User: An isoleucine in a target helix meets both phenylalanine and leucine on this minibinder. The target is a bacterial nucleotidyltransferase domain-containing protein.

Target: MESENKNLLKLKELVTGFLKDEKVTILVFGSRARKENLPFSDVDIGIMPHNGFSDIKLALLREKIEDSSIPYKVDIVNLAEVSQGFRKEVLKDAVIWKD

Starting binder: PPPVRLSEDQLDKLVEFVSYFDPTISPAQKERIKEKLKRFSPEEKRDAKEVVKAFAAFQELREEGNFREARRVDNRYGELFLRVFRLIMAALKQ

Predicted starting complex, target first:
Amino acid sequence: MESENKNLLKLKELVTGFLKDEKVTILVFGSRARKENLPFSDVDIGIMPHNGFSDIKLALLREKIEDSSIPYKVDIVNLAEVSQGFRKEVLKDAVIWKD
Amino acid sequence: PPPVRLSEDQLDKLVEFVSYFDPTISPAQKERIKEKLKRFSPEEKRDAKEVVKAFAAFQELREEGNFREARRVDNRYGELFLRVFRLIMAALKQ
Repeated sequence: MESENKNLLKLKELVTGFLKDEKVTILVFGSRARKENLPFSDVDIGIMPHNGFSDIKLALLREKIEDSSIPYKVDIVNLAEVSQGFRKEVLKDAVIWKD
Repeated sequence: PPPVRLSEDQLDKLVEFVSYFDPTISPAQKERIKEKLKRFSPEEKRDAKEVVKAFAAFQELREEGNFREARRVDNRYGELFLRVFRLIMAALKQ
């Protein structure tokens, strides 16, 4: 419980710090946002860019997470690139990390 | 083949490029990046020059609010950006 909370906070700090100079909304969706997750369930992170955000920067963020000690499988989705229907579903239950 | 050189302005712009993709780069690391870039092969320097032009275009389009065209530059040059970024970061760790 406490180590899971520390790991999720570590992930949050890594992602928000990496994107600190971008105009983006960062959110969690899926089972963790709905509080239906198991302790080591995947973490689904959504990025909503408000400017011309580079997709390469997301690829590098994924690599940084893979190289870290964070024990989750982390899926990062650029919400500007998904269907409008998927985006609407994500936003229904999302937990905002940065706005 | 003729020698390829990176101007001081190109070195500065390459540091800006790396800093965009890794915001944790320290001032000391920025100076080391310039030193490493000067020792790149002619082929590596040609790629770096192409990055300077493409990344400058990307940033200028973003500043103008032309996000559609900025995305097209990012899509077109993304593989080159990634390759050169990784080359610089590998050199920095030596």

Model: The structures and outcomes here are computed, not measured, so real binding may differ. Substituted residues are the binder's, and the residues they touch are the target's.

User: In binder helix 1, Y20 touches target E22, S54 and K57, while F21 rests on S54, I56, K57 and L60. Does Y20F with F21N improve complementarity?

Model: No, predicted binding worsens sharply, and no reliable complex emerges. Losing the hydroxyl or putting a polar amide against I56 and L60 could each be responsible.

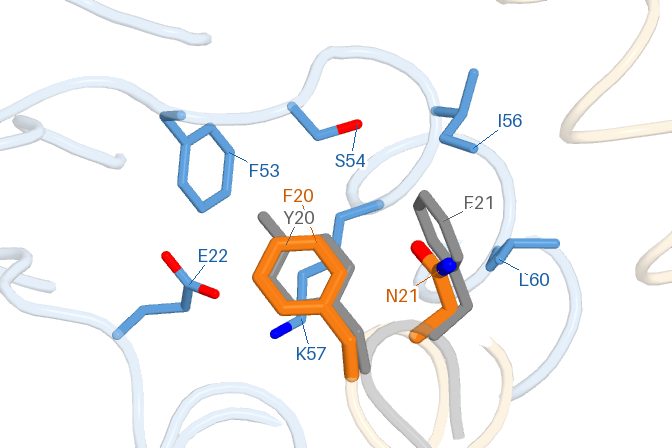
Y20F and F21N near target E22, I56 and L60, with old side chains gray, new ones orange and target residues blue. Only one of the repeated predictions is pictured each time, with dashes for its possible hydrogen bonds; the description keeps to bonds found in a majority of the models.

User: R86, in helix 4, forms a salt bridge with target E63. What happens with R86H?

Model: Predicted binding stays about level, and the starting design stands. H86 hydrogen-bonds to E63, apparently an adequate replacement.

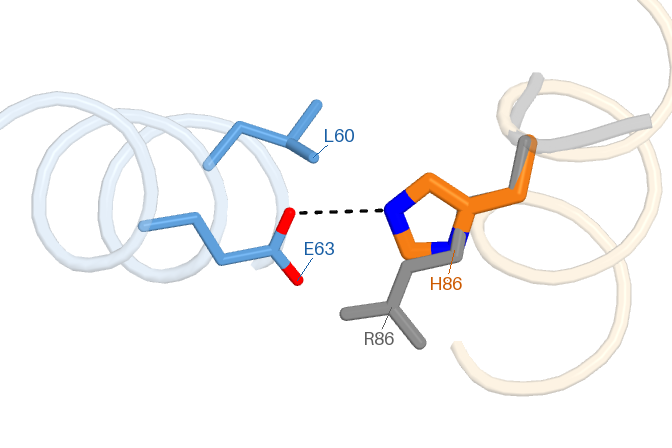
R86H beside target L60 and E63.

User: Loop residue T24 has no lasting target contact. How does T24F alter recognition?

Model: Predicted recognition improves greatly, making this the best design so far. F24 lies against target G17, F18 and K64, and binder D22 gains a salt bridge to K64. Glycine's lack of a side chain probably leaves room for the ring.

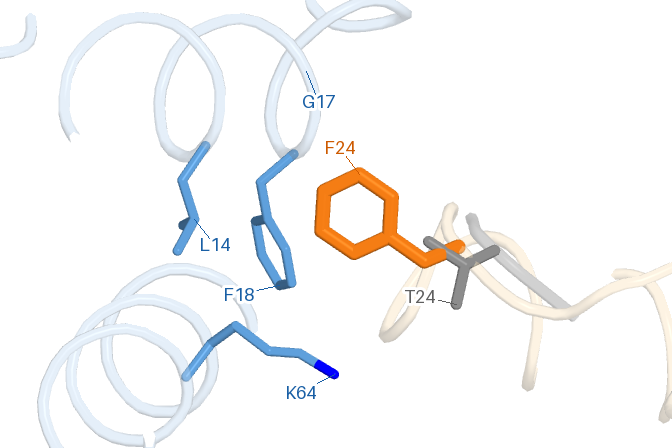
T24F with target G17, F18 and K64.

User: Y20 hydrogen-bonds to target E22, and R71 in helix 4 pairs with D55 and E81. Does Y20H plus R71M make a stronger partner?

Model: No, a weaker one is predicted. H20 keeps only the backbone hydrogen bond to K57, and M71 trades its salt bridges for contact with F53. Either loss could matter.

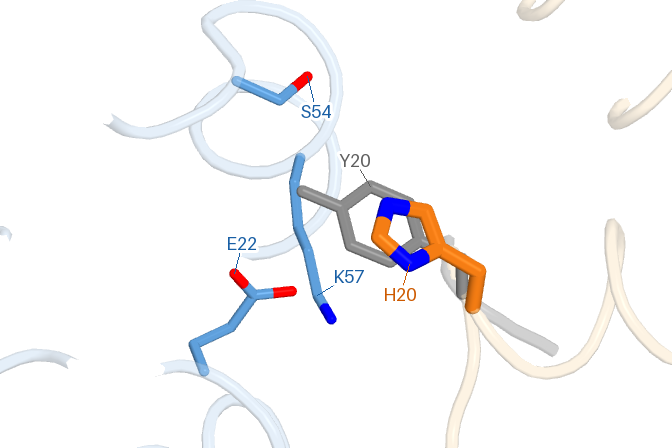
Y20H near target E22, S54 and K57.

User: In helix 4, G78 grazes target I56 and F85 rests on L60. Does G78I with F85L improve the fit?

Model: No, modelled binding worsens greatly. I78 reaches I56 and L85 still meets L60, but binder L82 loses L60. The branched isoleucine or the missing ring may disturb this hydrophobic cluster.

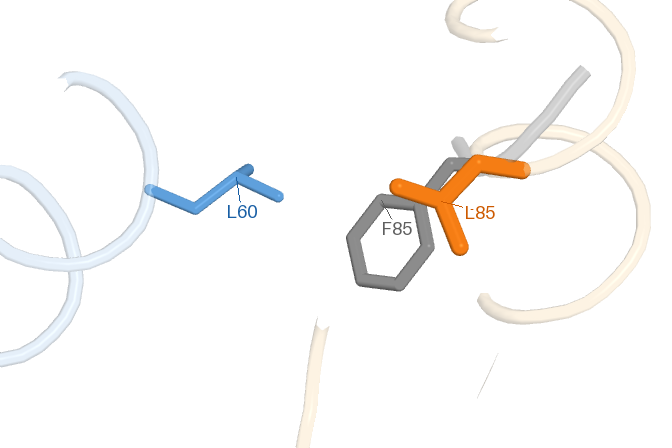
F85L against target L60.

User: F24 covers target G17, F18 and K64, and L82 in helix 4 contacts I56 and L60. What follows from F24S with L82A?

Model: Expected binding drops steeply. S24 only brushes K64, and A82 hardly reaches I56. Both seem too small to cover these nonpolar surfaces.

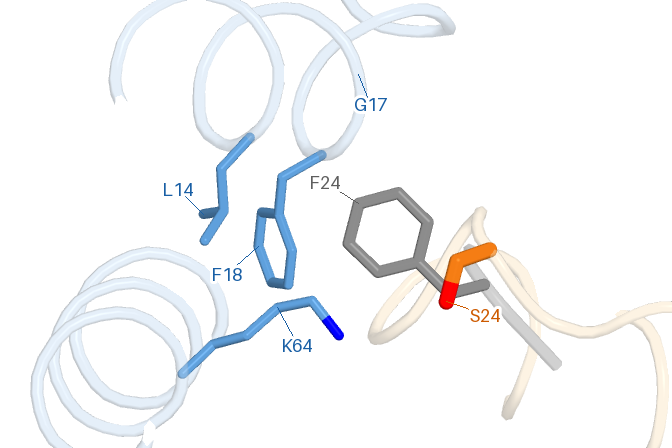
F24S near target G17, F18 and K64.

User: R62, in helix 3, pairs with target E22. How does recognition change with R62Y plus L82R, replacing that same leucine?

Model: It is predicted to be far poorer, with no dependable binding arrangement. Tyrosine cannot form the salt bridge, and arginine brings charge to a hydrophobic patch, so either may contribute.

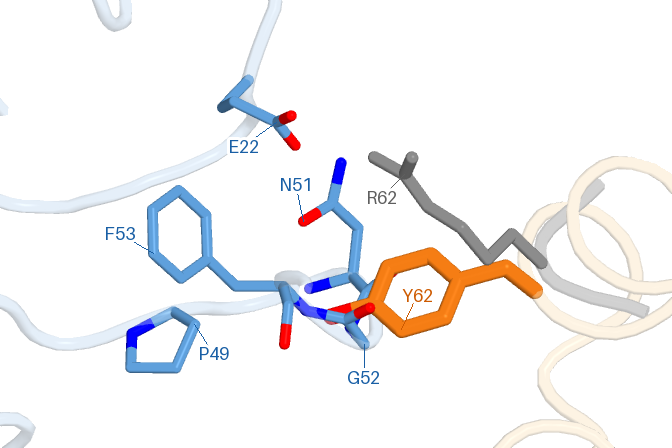
R62Y, laid onto the earlier design's pose, near target E22 and G52.

User: Take F24, on target G17, F18 and K64, and R86, paired with E63. Does F24Y with R86Y give a stronger partner?

Model: No, the prediction is a weaker one. Y24 hydrogen-bonds to the L14 and F18 backbone but stops packing against G17 and K64. Y86 touches L60 and hydrogen-bonds to E63. The new bonds may not repay the lost packing and salt bridge.

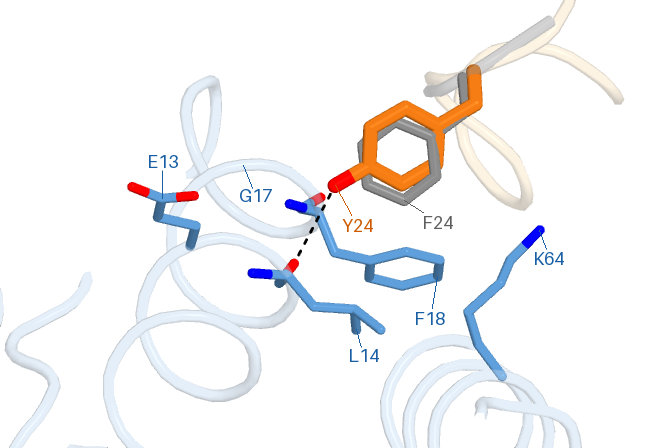
F24Y with target L14, G17, F18 and K64.

User: D74, in helix 4, hydrogen-bonds to target S54 and the D55 backbone. Does D74E improve complementarity when F24T also removes the ring beside F18?

Model: No, computed binding is much worse. E74 reaches I56, but T24 only skims F18 and K64, and binder Y20 loses E22 and S54. Undoing the earlier phenylalanine gain is the likely main cost.

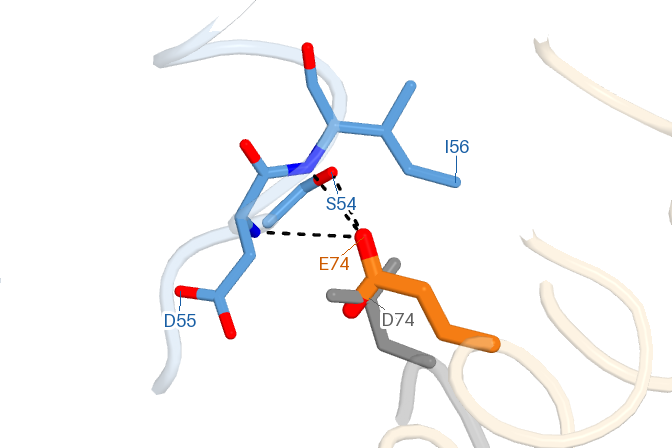
D74E beside target S54, D55 and I56.

User: F67, in helix 4, lies on target loop residues N51 and G52, and F85 on L60. What happens with F67Y and F85W?

Model: Predicted binding decreases. Both larger side chains keep the same partners, so the contacts do not explain the loss.

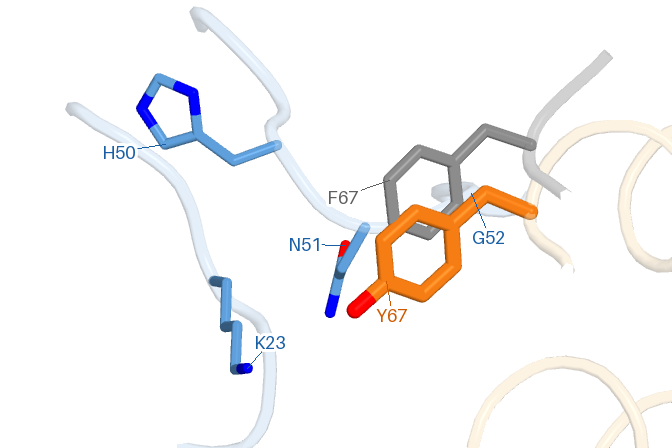
F67Y near target N51 and G52.

User: With D74 on target S54 and D55, and R86 on E63, how does D74E plus R86H affect recognition?

Model: Modelled recognition improves, and both carry into the best design so far. E74 keeps those hydrogen bonds and adds packing and a backbone hydrogen bond at I56, while H86 bonds to E63. Binder F81 also meets I56, though Y20 loses E22 and S54. Since R86H alone changed little, glutamate's longer reach probably supplies the gain.

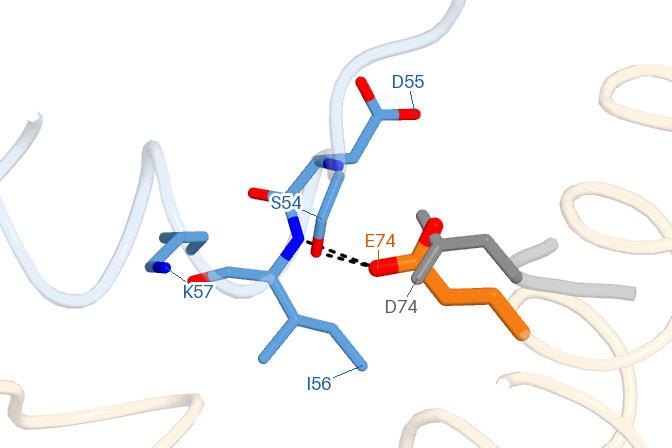
D74E with target S54, D55 and I56.

User: Loop residue P23 touches target F18, and F67 touches N51 and G52. Does P23E with F67I make a stronger partner?

Model: No, a far weaker one is expected. I67 keeps its partners. E23 leaves F18 and gains hydrogen bonds and a salt bridge to K57, but sits near the acidic target D21 and E22. Repulsion, a looser loop or the lost ring at 67 could be the cause.

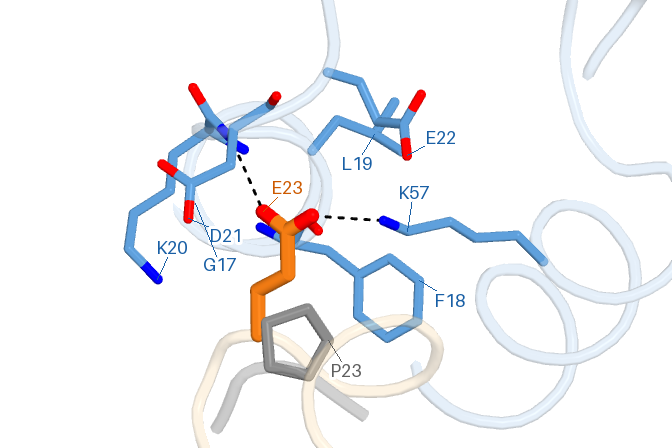
P23E among target F18, D21, E22 and K57.

User: R71 forms salt bridges with target D55 and E81. Does R71H improve complementarity?

Model: No, predicted binding is essentially unchanged, and R71 stays. H71 scarcely reaches D55, suggesting that those salt bridges add little, perhaps because water competes for the charges.

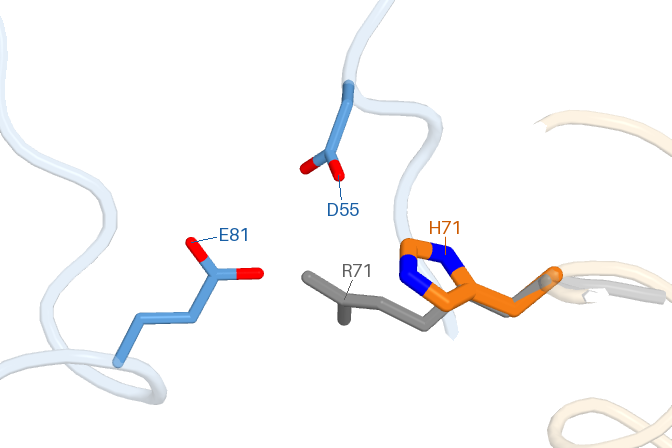
R71H near target D55 and E81.

User: F21 contacts target I56, K57 and L60, and L82 shares I56 and L60. What do F21L and L82S do?

Model: Computed binding falls a long way. L21 loses K57, S82 makes no lasting contact, and binder F67 slips off G52. Thinner hydrophobic cover is a plausible reason.

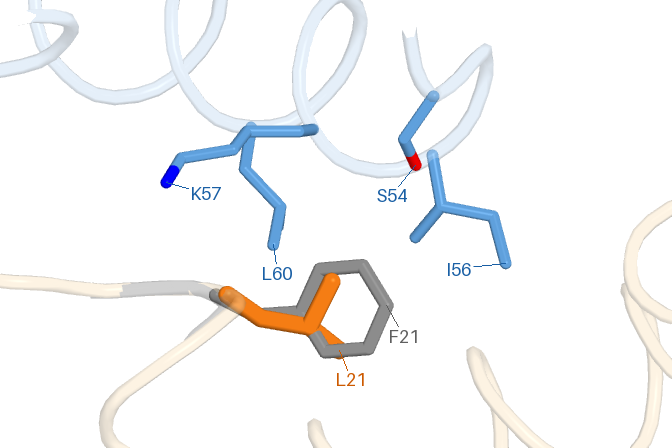
F21L against target I56, K57 and L60.

User: Loop residue N66 has no stable target contact, and G78 just grazes I56. How do N66P and G78Y change recognition?

Model: Predicted recognition improves, and both join the best design so far. Y78 lies against D55 and I56, and binder F67 and R71 now engage target F53. P66 stays clear of the target. The ring may fill a gap that branched isoleucine suited less well, and proline may steady the loop, but their effects are not separated.

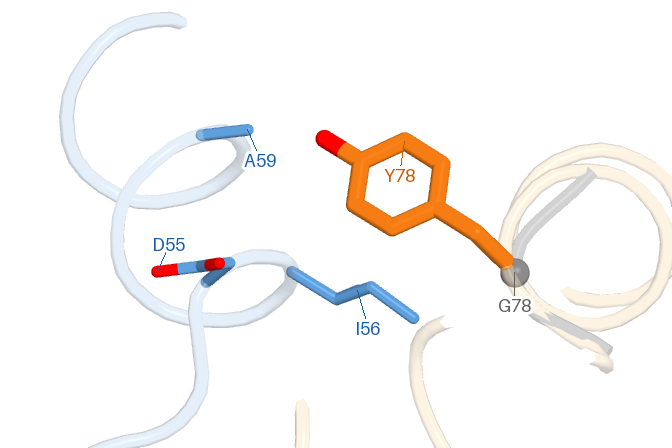
G78Y beside target D55, I56 and A59.

User: R62 pairs with target E22, and F67 covers N51, G52 and F53. Does R62S with F67M yield a stronger partner?

Model: No, it is modelled as weaker. S62 loses touch with the target, while M67 shifts from N51 toward S54. The missing salt bridge or the missing flat ring could account for it.

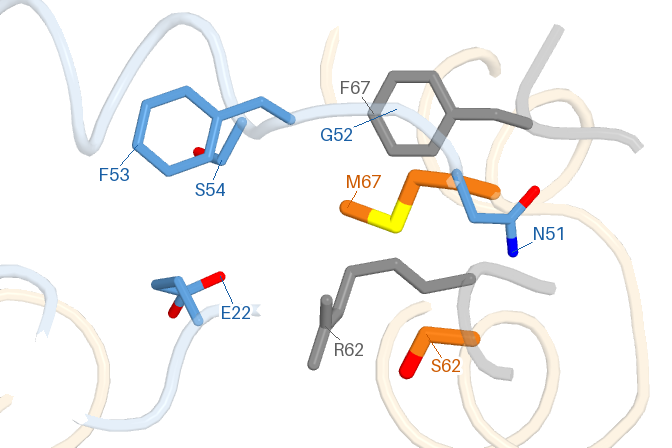
F67M and R62S near target E22, N51, G52 and F53.

User: E74 hydrogen-bonds to target S54 and the D55 and I56 backbone, and F85 rests on L60. Does E74D with F85W improve the fit?

Model: No, expected binding is far worse. D74 keeps S54 but loses the backbone bonds, and binder R71 loses its bond to F53. W85 still meets L60. Aspartate seems too short, though tryptophan may share the cost.

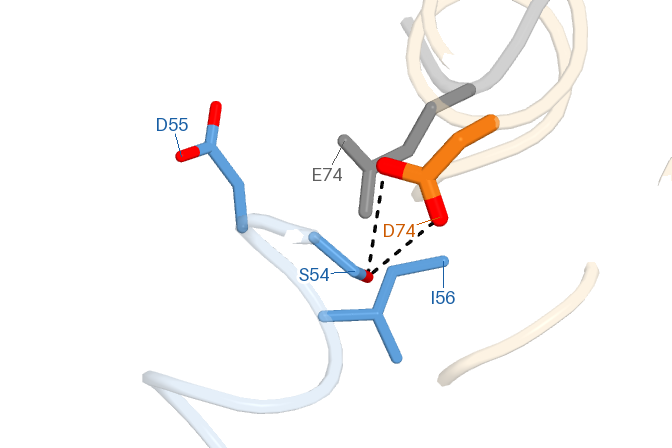
E74D beside target S54, D55 and I56.

User: F21 sits on target I56, K57 and L60, and E74 spans S54 to I56. What happens with F21V and E74L?

Model: Predicted binding decreases sharply, leaving no trustworthy pose. Valine offers less surface and leucine's side chain cannot hydrogen-bond, so both are plausible causes.

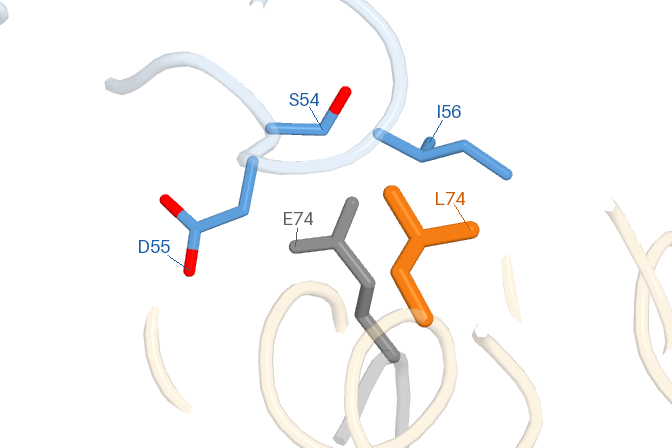
E74L near target S54, D55 and I56.

User: Which design is best overall, and what does this target want?

Model: The best carries T24F, N66P, D74E, G78Y and R86H. It has a confidently modelled interface and is predicted to bind far better than the start.

Final binder: PPPVRLSEDQLDKLVEFVSYFDPFISPAQKERIKEKLKRFSPEEKRDAKEVVKAFAAFQELREEGPFREARRVENRYYELFLRVFHLIMAALKQ

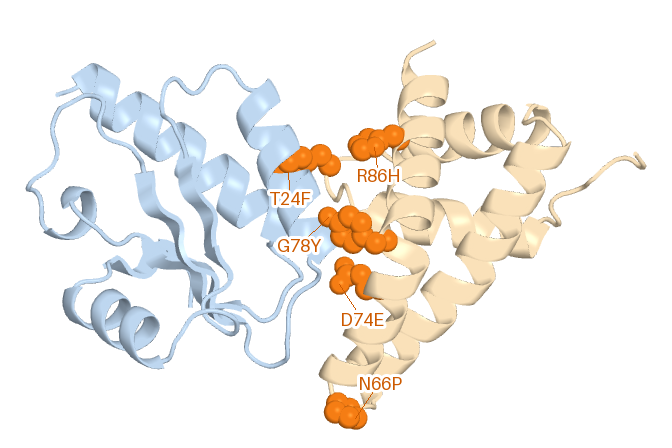
The final complex, with target pale blue, binder pale orange and changed side chains as orange spheres.

The predictions favor large hydrophobic side chains around target I56 and L60, supplied by binder F21, Y78, F81, L82 and F85. The clearest single gain is phenylalanine at binder 24, over target G17 and F18. They also favor glutamate at binder 74, reaching target S54 and the backbone beyond it.

Around the edge, the favored design keeps binder Y20 and R62 at target E22, P23 on target F18, and F67 on the target loop from N51 to F53. Binder positions 71 and 86 each tolerate arginine or histidine.

Mostly on the evidence of paired substitutions, the predictions argue against small or polar residues at binder 21, 24 and 82, an acid at 23, and replacing F85 with leucine or tryptophan.